# Designing a minibinder for a dephospho-CoA kinase, step by step

The target is GTP-dependent dephospho-CoA kinase from a Candidatus Bathyarchaeota archaeon, possibly one domain of it: MFATVGDYVTQHIIEADIHPDIAVIDHRIMREDVEPLEFQREKIFVKNPPGSITIEAQEMLHKAITFNRKLGVVVEGEEDLLVLPLMAMMPTGSVIVYGQPREGMVVVTLTEERRRWAKNFMTMMEEKAN

The starting design is a 71-residue minibinder: NNSLQELEEELTDEKIKKEAKRRVKELFGIDDIIVRIARNEETQKRFYIIFSPKGEILGWATSEGEFNFLQ

Folding the sequences together gives this model.
Amino acid sequence: MFATVGDYVTQHIIEADIHPDIAVIDHRIMREDVEPLEFQREKIFVKNPPGSITIEAQEMLHKAITFNRKLGVVVEGEEDLLVLPLMAMMPTGSVIVYGQPREGMVVVTLTEERRRWAKNFMTMMEEKAN
Amino acid sequence: NNSLQELEEELTDEKIKKEAKRRVKELFGIDDIIVRIARNEETQKRFYIIFSPKGEILGWATSEGEFNFLQ
Repeated sequence: MFATVGDYVTQHIIEADIHPDIAVIDHRIMREDVEPLEFQREKIFVKNPPGSITIEAQEMLHKAITFNRKLGVVVEGEEDLLVLPLMAMMPTGSVIVYGQPREGMVVVTLTEERRRWAKNFMTMMEEKAN
Repeated sequence: NNSLQELEEELTDEKIKKEAKRRVKELFGIDDIIVRIARNEETQKRFYIIFSPKGEILGWATSEGEFNFLQ
């Protein structure tokens, strides 16, 4: 399974005629001077405030993964931390491409070790207030 | 209220970031890092996601000083 995270990464991958199974972007109008015309896929919308990995975001990402459609996940807030739940939920052998401010694109090949590490983080991150 | 709590968080952030940088250098030989902060929505517990300068995920830490590195 193939996912992209970030508007710039997603745009570049699609412009190269590579079509991710899941594309996570933070706003429909992310580039003021660019219309998302090439991003014509079914979209689901989720709120994820800065510095958060919300339950809503996790549920929507799980849905996007399990329905196996070429979906766009439009995030109100910040999408960069959502790489972590993707690593926890996607099948082993999946590829995730995401952007960082300084280095451009980073490619993660999801090994079972990386998947377990991400699941452990999400368990700690989801700890209930009881 | 919140301003005192924010100051305490900033001091903790700086402490964790400094320790993360030290551990990353020891474990990976990398002199610099990028840190992103995530919060549990219900408990407000803080997590520090540690990246290499190239953007590779290296690990995470907690405000209590727990570290978990990804090889």

The site on the target includes helical hydrophobic residues (Leu81, Leu84, Met87, Trp117, Phe121, Met124, Met125), a loop at Gly51, and charged residues such as Asp80, Arg114 and Glu127. The binder meets it with strands and their adjoining loops.

All structures and binding outcomes here are computer predictions, not measurements. Each step mutates the running best, initially the starting design, and only predicted improvements are carried forward.

## Step 1: Arg39Ile and Pro53Ser

Q: Which way does predicted affinity move with Arg39Ile and Pro53Ser?

A: Nowhere much. Binder position 39, in the first strand, hydrogen-bonds to target Gly51 backbone to backbone, which isoleucine does too. Binder Pro53, in a loop, only grazes target Glu103, so serine probably has little to lose.

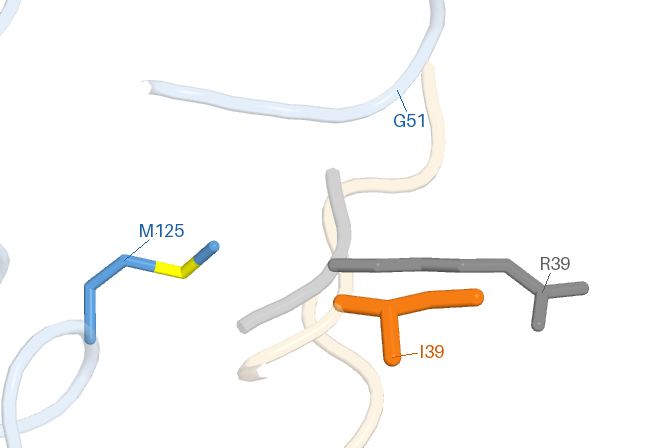
Arg39Ile near target Gly51 and Met125, with the old side chain gray, the new one orange and target residues blue. Throughout, dashed lines are the polar contacts of just the one model drawn; the text counts only contacts that most of the models share.

## Step 2: Glu41Gln

Q: Is the Glu41Gln variant predicted to bind more tightly or more loosely than the running best?

A: Neither; it does about as well. This binder loop residue touches target Thr54, and glutamine adds Ser52, while binder Lys45 loses its salt bridge to target Glu127. The charge at 41 appears dispensable.

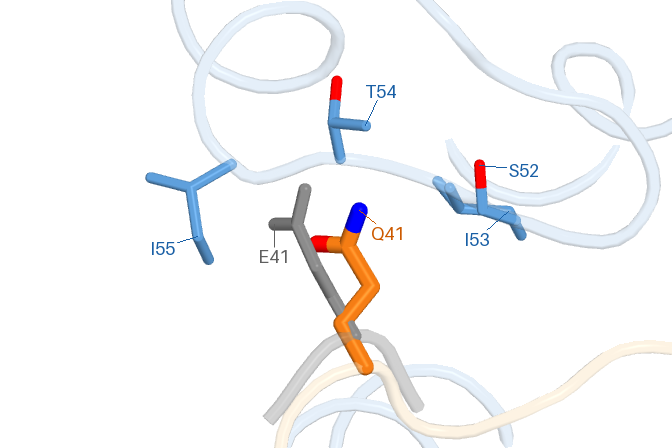
Glu41Gln beside target Ser52, Ile53, Thr54 and Ile55.

## Step 3: Leu70Met

Q: How does Leu70Met affect recognition of the target?

A: Predicted recognition improves, making this the running best. Near the binder's end, leucine rests against target Arg114 and Trp117; methionine also reaches Met87. A flexible, nonpolar chain may fit this patch more comfortably. Elsewhere, binder Ile49 gains target Leu81, while polar links to target Glu127 and Tyr98 lapse.

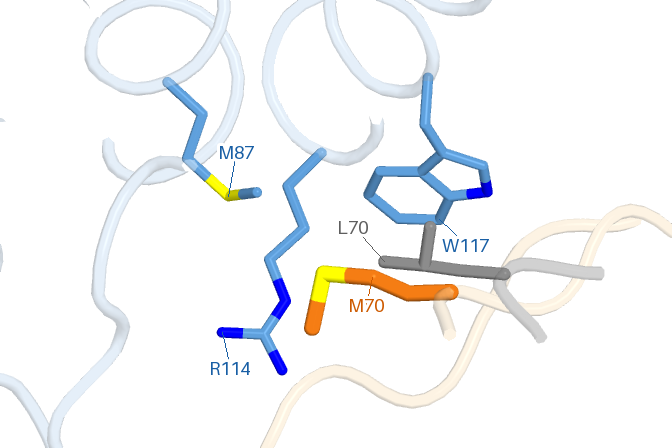
Leu70Met with target Met87, Arg114 and Trp117.

## Step 4: Met70Asp

Q: In which direction does Met70Asp move predicted affinity?

A: Downward. Aspartate forms a salt bridge with target Arg114 and still touches Trp117, but leaves Met87. The ion pair probably fails to repay the cost of drawing a charge out of water into largely nonpolar surroundings.

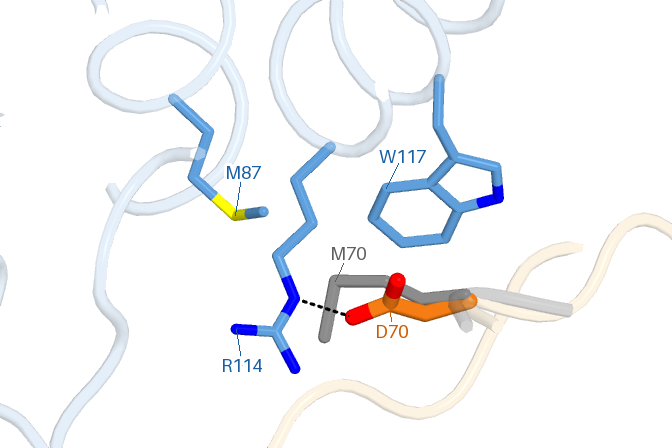
Met70Asp with target Met87, Arg114 and Trp117.

## Step 5: Glu41Val and Glu66Leu

Q: Do Glu41Val and Glu66Leu tighten or loosen predicted binding?

A: They loosen it. Binder Glu41 only brushes target Ser52 and Thr54, as Glu66, in the fourth strand, does Met124. The variant cannot be placed reliably on the target, so its contacts are unknown. Hydrophobic groups may be unwelcome at these edges, but neither mutation is isolated.

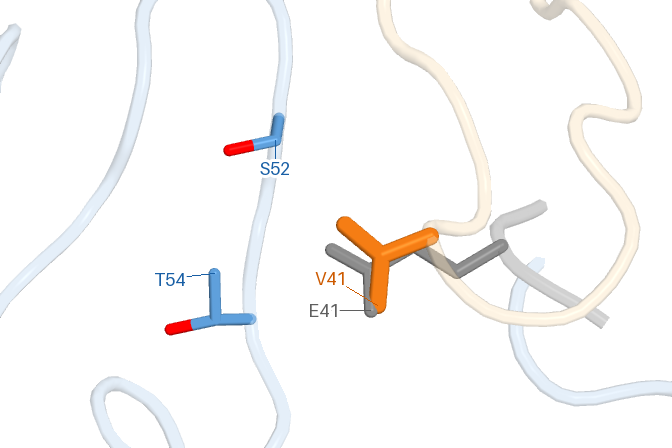
Glu41Val near target Ser52 and Thr54.

## Step 6: Asn40His

Q: What does Asn40His do to recognition?

A: Predicted recognition suffers, and the binding position becomes uncertain. From the binder's first strand, Asn40 hydrogen-bonds to the backbone of target Met124, Met125 and Glu127, where a helix ends. Histidine's bulkier ring probably cannot reproduce the small amide's geometry.

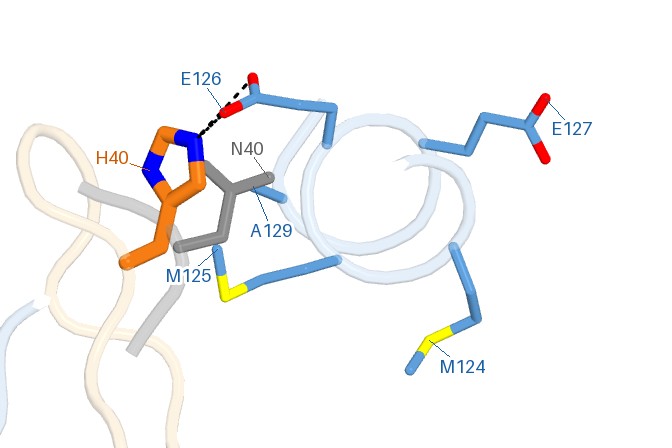
Asn40His beside target Met124, Met125, Glu126, Glu127 and Ala129.

## Step 7: Arg36Ala and Arg39Phe

Q: Where does predicted affinity go with Arg36Ala and Arg39Phe?

A: Far downward, with no trustworthy arrangement of the complex. Binder Arg36, in the first strand, forms salt bridges with target Glu78 and Asp80, which alanine cannot do. That loss is a plausible cause, since position 39 meets target Gly51 through its backbone and tolerates isoleucine. Phenylalanine's bulk could also contribute.

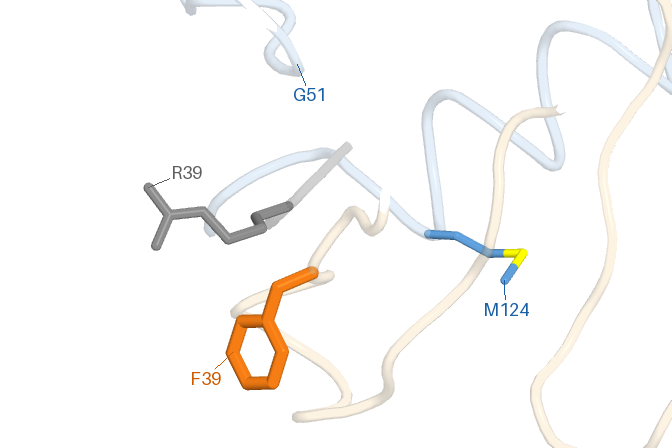
Arg39Phe near target Gly51 and Met124.

## Step 8: Phe28Tyr and Ala38Val

Q: With Phe28Tyr and Ala38Val, is predicted binding tighter or looser?

A: Much tighter, and both mutations join the running best. In the binder's first strand, Ala38 touches target Met125; valine extends to Ser52 and Leu81, apparently filling spare room. Binder Lys45 also regains its salt bridge to target Glu127. Position 28, in the binder's helix, has no lasting target contact either way, so valine is the likelier contributor, though it is not tested alone.

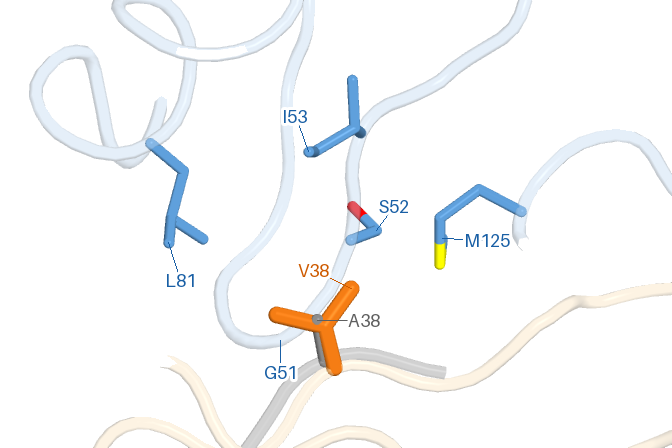
Ala38Val among target Gly51, Ser52, Ile53, Leu81 and Met125.

## Step 9: Met70Phe

Q: Can you tell me how Met70Phe affects recognition?

A: Predicted recognition suffers badly. Phenylalanine touches the same target residues as methionine does here: Met87, Val108, Arg114 and Trp117. Elsewhere, binder Phe69 gains a hydrogen bond to target Trp117, and binder Phe51 leaves target Leu81. These contacts hardly explain so large a drop; the rigid ring may fit poorly.

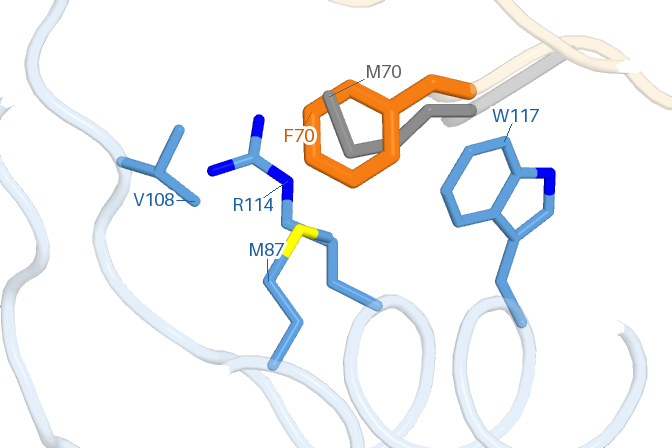
Met70Phe with target Met87, Val108, Arg114 and Trp117.

## Step 10: Phe47Asn and Ile57Trp

Q: Which way do Phe47Asn and Ile57Trp shift predicted affinity?

A: Sharply downward, leaving no dependable model of the complex. Binder Phe47, in the second strand, covers target Phe121, Met124 and Met125, while the binder's loop residue Ile57 nestles against target Val83, Leu84 and Trp117. Asparagine probably strips away hydrophobic contact, and tryptophan may crowd its neighbours. Either could be responsible.

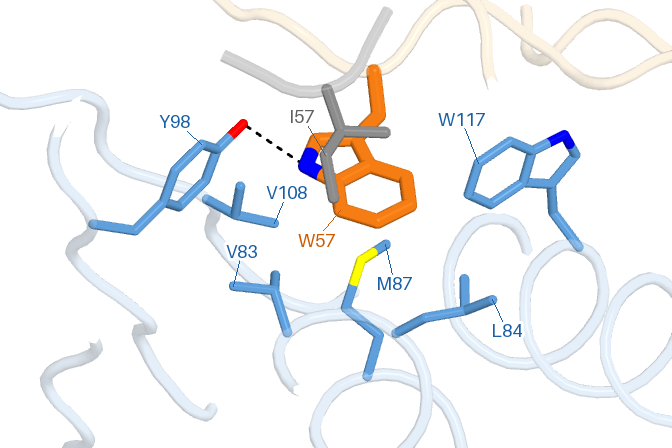
Ile57Trp among target Val83, Leu84, Met87, Tyr98, Val108 and Trp117.

## Step 11: Glu42Gln

Q: Should we expect Glu42Gln to bind more tightly or more loosely?

A: Neither; the prediction is about the same. Both side chains lie against target Lys128 from this binder loop, suggesting that the contact does not need a negative charge.

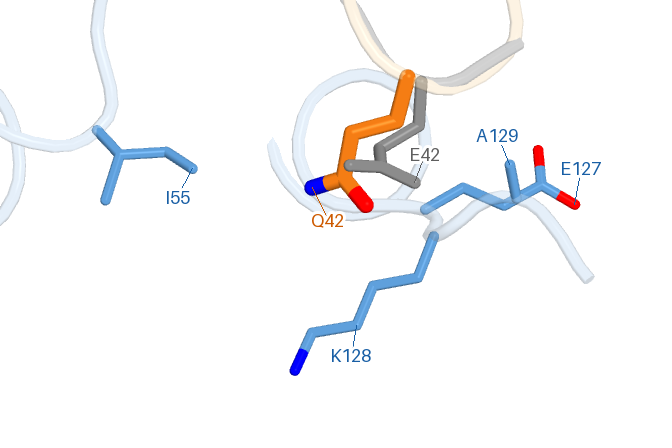
Glu42Gln near target Ile55, Glu127, Lys128 and Ala129.

## Step 12: Glu41Leu

Q: What is the effect of Glu41Leu on recognition?

A: Predicted recognition falls steeply. Leucine settles against target Ser52, which glutamate only skims. However, binder Asn40 loses its hydrogen bond to target Met124, and binder Thr43 and Ile49 part from target Glu127 and Leu81, respectively. Given the glutamine and valine variants, this loop seems to sit best with a polar residue at 41.

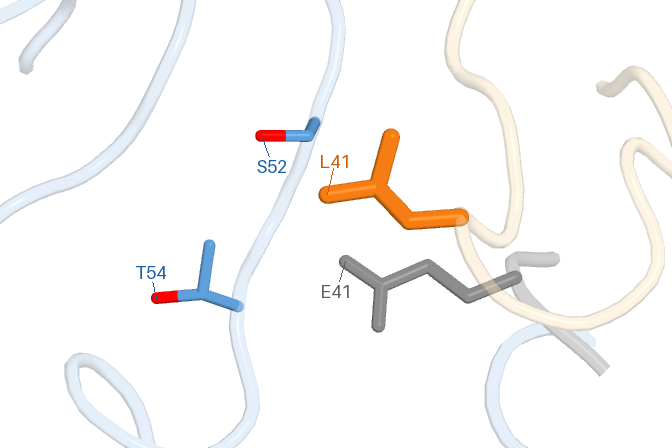
Glu41Leu near target Ser52 and Thr54.

## Step 13: Arg36Lys and Trp60Tyr

Q: How does predicted affinity move with Arg36Lys and Trp60Tyr?

A: Upward, and both enter the running best. Lysine keeps the salt bridges to target Glu78 and Asp80 and also lies snugly against Asp80. In the binder's third strand, tyrosine retains tryptophan's contacts with target Trp117, Phe121 and Met124. Each mutation preserves the chemistry in a smaller form, perhaps improving fit, but their contributions cannot be separated.

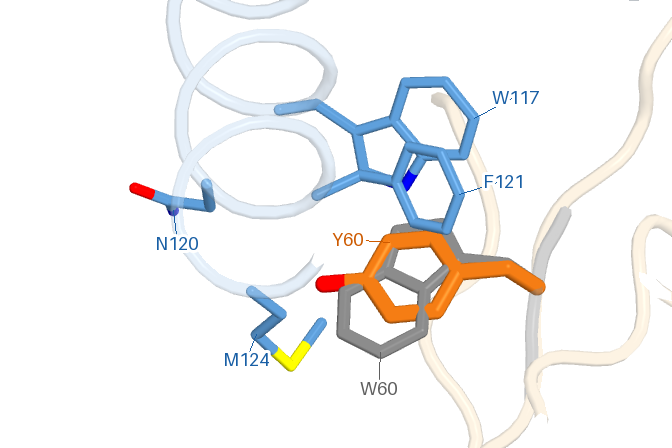
Trp60Tyr with target Trp117, Asn120, Phe121 and Met124.

## Step 14: Glu9Asp and Arg23Lys

Q: Are Glu9Asp and Arg23Lys predicted to strengthen or weaken binding?

A: Neither. Both conserve charge in the binder's helix, and neither position holds on to the target before or after. Binder Val38 loses touch with target Ser52, at no evident cost.

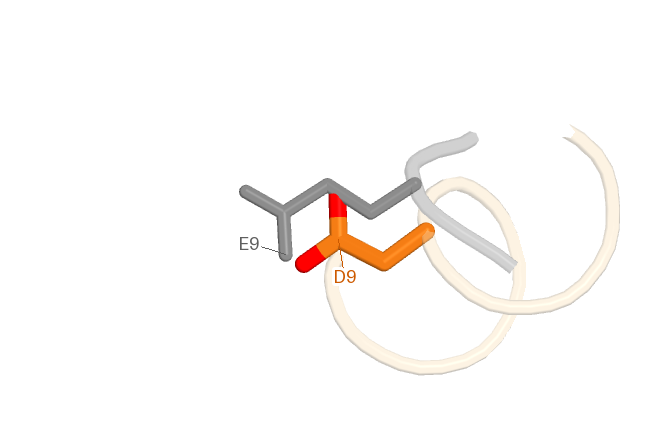
Glu9Asp, with no target residue close enough to be drawn.

## Step 15: Lys54Gly

Q: How well is the target recognised with Lys54Gly?

A: Predicted recognition is essentially unchanged. This binder loop position gives up its contact with target Glu103 but keeps its backbone hydrogen bond to Gln100. The backbone appears to matter more than the side chain.

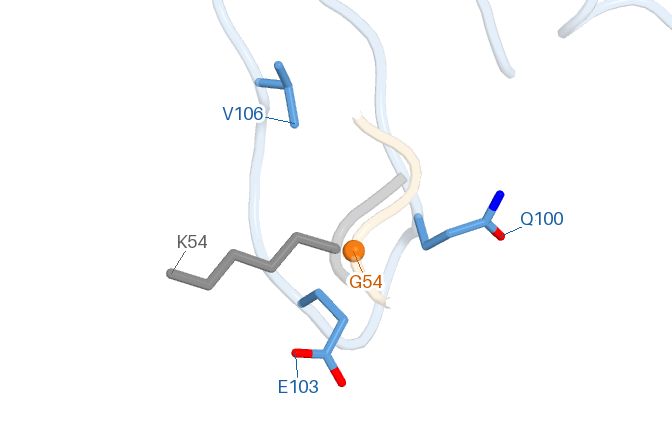
Lys54Gly near target Gln100, Glu103 and Val106.

## Step 16: Glu42Thr and Tyr60Val

Q: Which direction does predicted affinity take with Glu42Thr and Tyr60Val?

A: Downward. Threonine still touches target Lys128, although neighbouring binder Thr43 loses target Glu127. Valine keeps target Trp117 and Phe121 but falls short of Met124. Position 60 may need an aromatic ring's reach, though the loop mutation could share the blame.

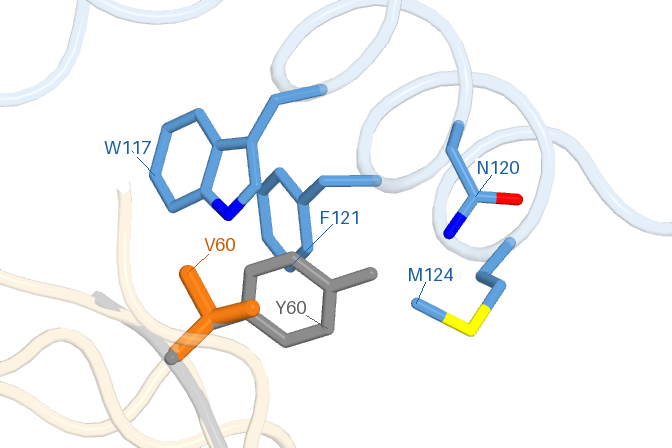
Tyr60Val with target Trp117, Asn120, Phe121 and Met124.

## Step 17: Glu42Phe and Ile49Tyr

Q: Does the variant with Glu42Phe and Ile49Tyr hold on more tightly or more loosely?

A: Far more loosely, by prediction. Phenylalanine adds target Ile55 and Glu126 to the Lys128 contact. In the binder's second strand, tyrosine meets the same target residues as isoleucine: Leu81, Leu84 and Phe121. Yet binder Lys54 loses target Gln100 and Glu103, and binder Thr43 loses target Glu127. One or both rings may push the binder out of position.

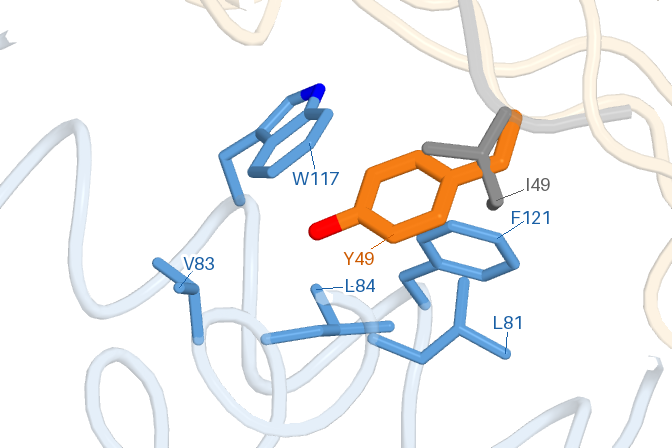
Ile49Tyr among target Leu81, Val83, Leu84, Trp117 and Phe121.

## Step 18: Asn68Ser and Met70Ala

Q: What happens to recognition with Asn68Ser and Met70Ala?

A: It is predicted to stay about level. Position 68, in the binder's fourth strand, still hydrogen-bonds to target Trp117. Alanine keeps Trp117 but loses Met87 and Arg114, while binder Tyr60 gains hydrogen bonds to the backbone of target Trp117 and Phe121. Those gains may compensate; methionine's reach is apparently not essential here.

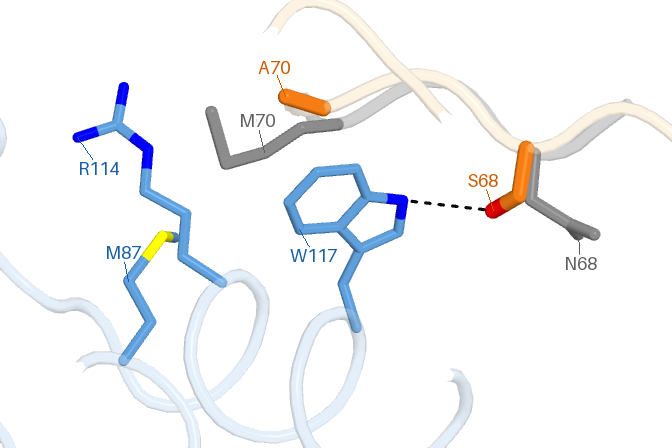
Met70Ala and Asn68Ser near target Met87, Arg114 and Trp117.

## Step 19: Glu42Lys and Trp in place of tyrosine, Tyr60Trp

Q: Which way does predicted affinity move with Glu42Lys and Tyr60Trp?

A: Downward. Binder Lys42 brings a positive charge close to target Lys128, and binder Asn40 and Thr43 lose their links to target Met124 and Glu127, respectively. Tryptophan touches target Trp117, Phe121 and Met124, as tyrosine does. Repulsion is a plausible cause, but restoring the larger ring may also cost something.

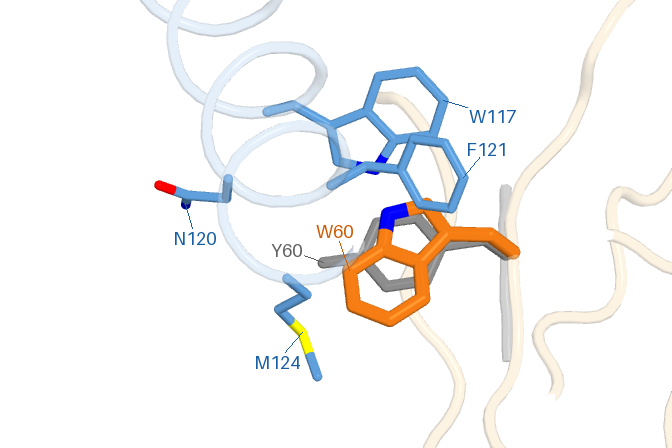
Tyr60Trp with target Trp117, Asn120, Phe121 and Met124.

## The final design

The overall best comes from step 13 and carries Phe28Tyr, Arg36Lys, Ala38Val, Trp60Tyr and Leu70Met. It is predicted to bind far better than the start, with a confidently modelled interface.

Its sequence is: NNSLQELEEELTDEKIKKEAKRRVKELYGIDDIIVKIVRNEETQKRFYIIFSPKGEILGYATSEGEFNFMQ

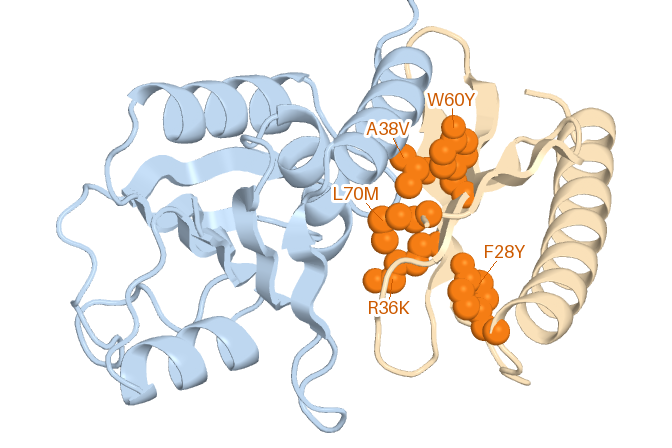
The whole final complex, with the target pale blue, the binder pale orange and side chains that differ from the start as orange spheres.

## What this target wants

The predictions favor a closely fitted hydrophobic centre. Binder Val38, Phe47, Ile49 and Ile57 cover the target surface around Leu81, Leu84, Phe121 and Met125. An aromatic residue at binder position 60, tyrosine in the best design, spans target Trp117, Phe121 and Met124. Position 70 does well with methionine, and accepts alanine alongside Ser68.

Around that centre, they favor a positive residue at binder position 36 facing target Glu78 and Asp80, and asparagine at 40 to bond with the target's helix end. Binder positions 39 and 54 offer backbone hydrogen bonds and allow some freedom of side chain. Glutamate or glutamine suits 41 and 42.

They disfavor histidine at 40, leucine at 41, and aspartate or phenylalanine at 70. Paired mutations also caution, less directly, against large rings at 39, 42, 49 or 57, alanine at 36, a small residue at 47 or 60, and a positive charge beside target Lys128.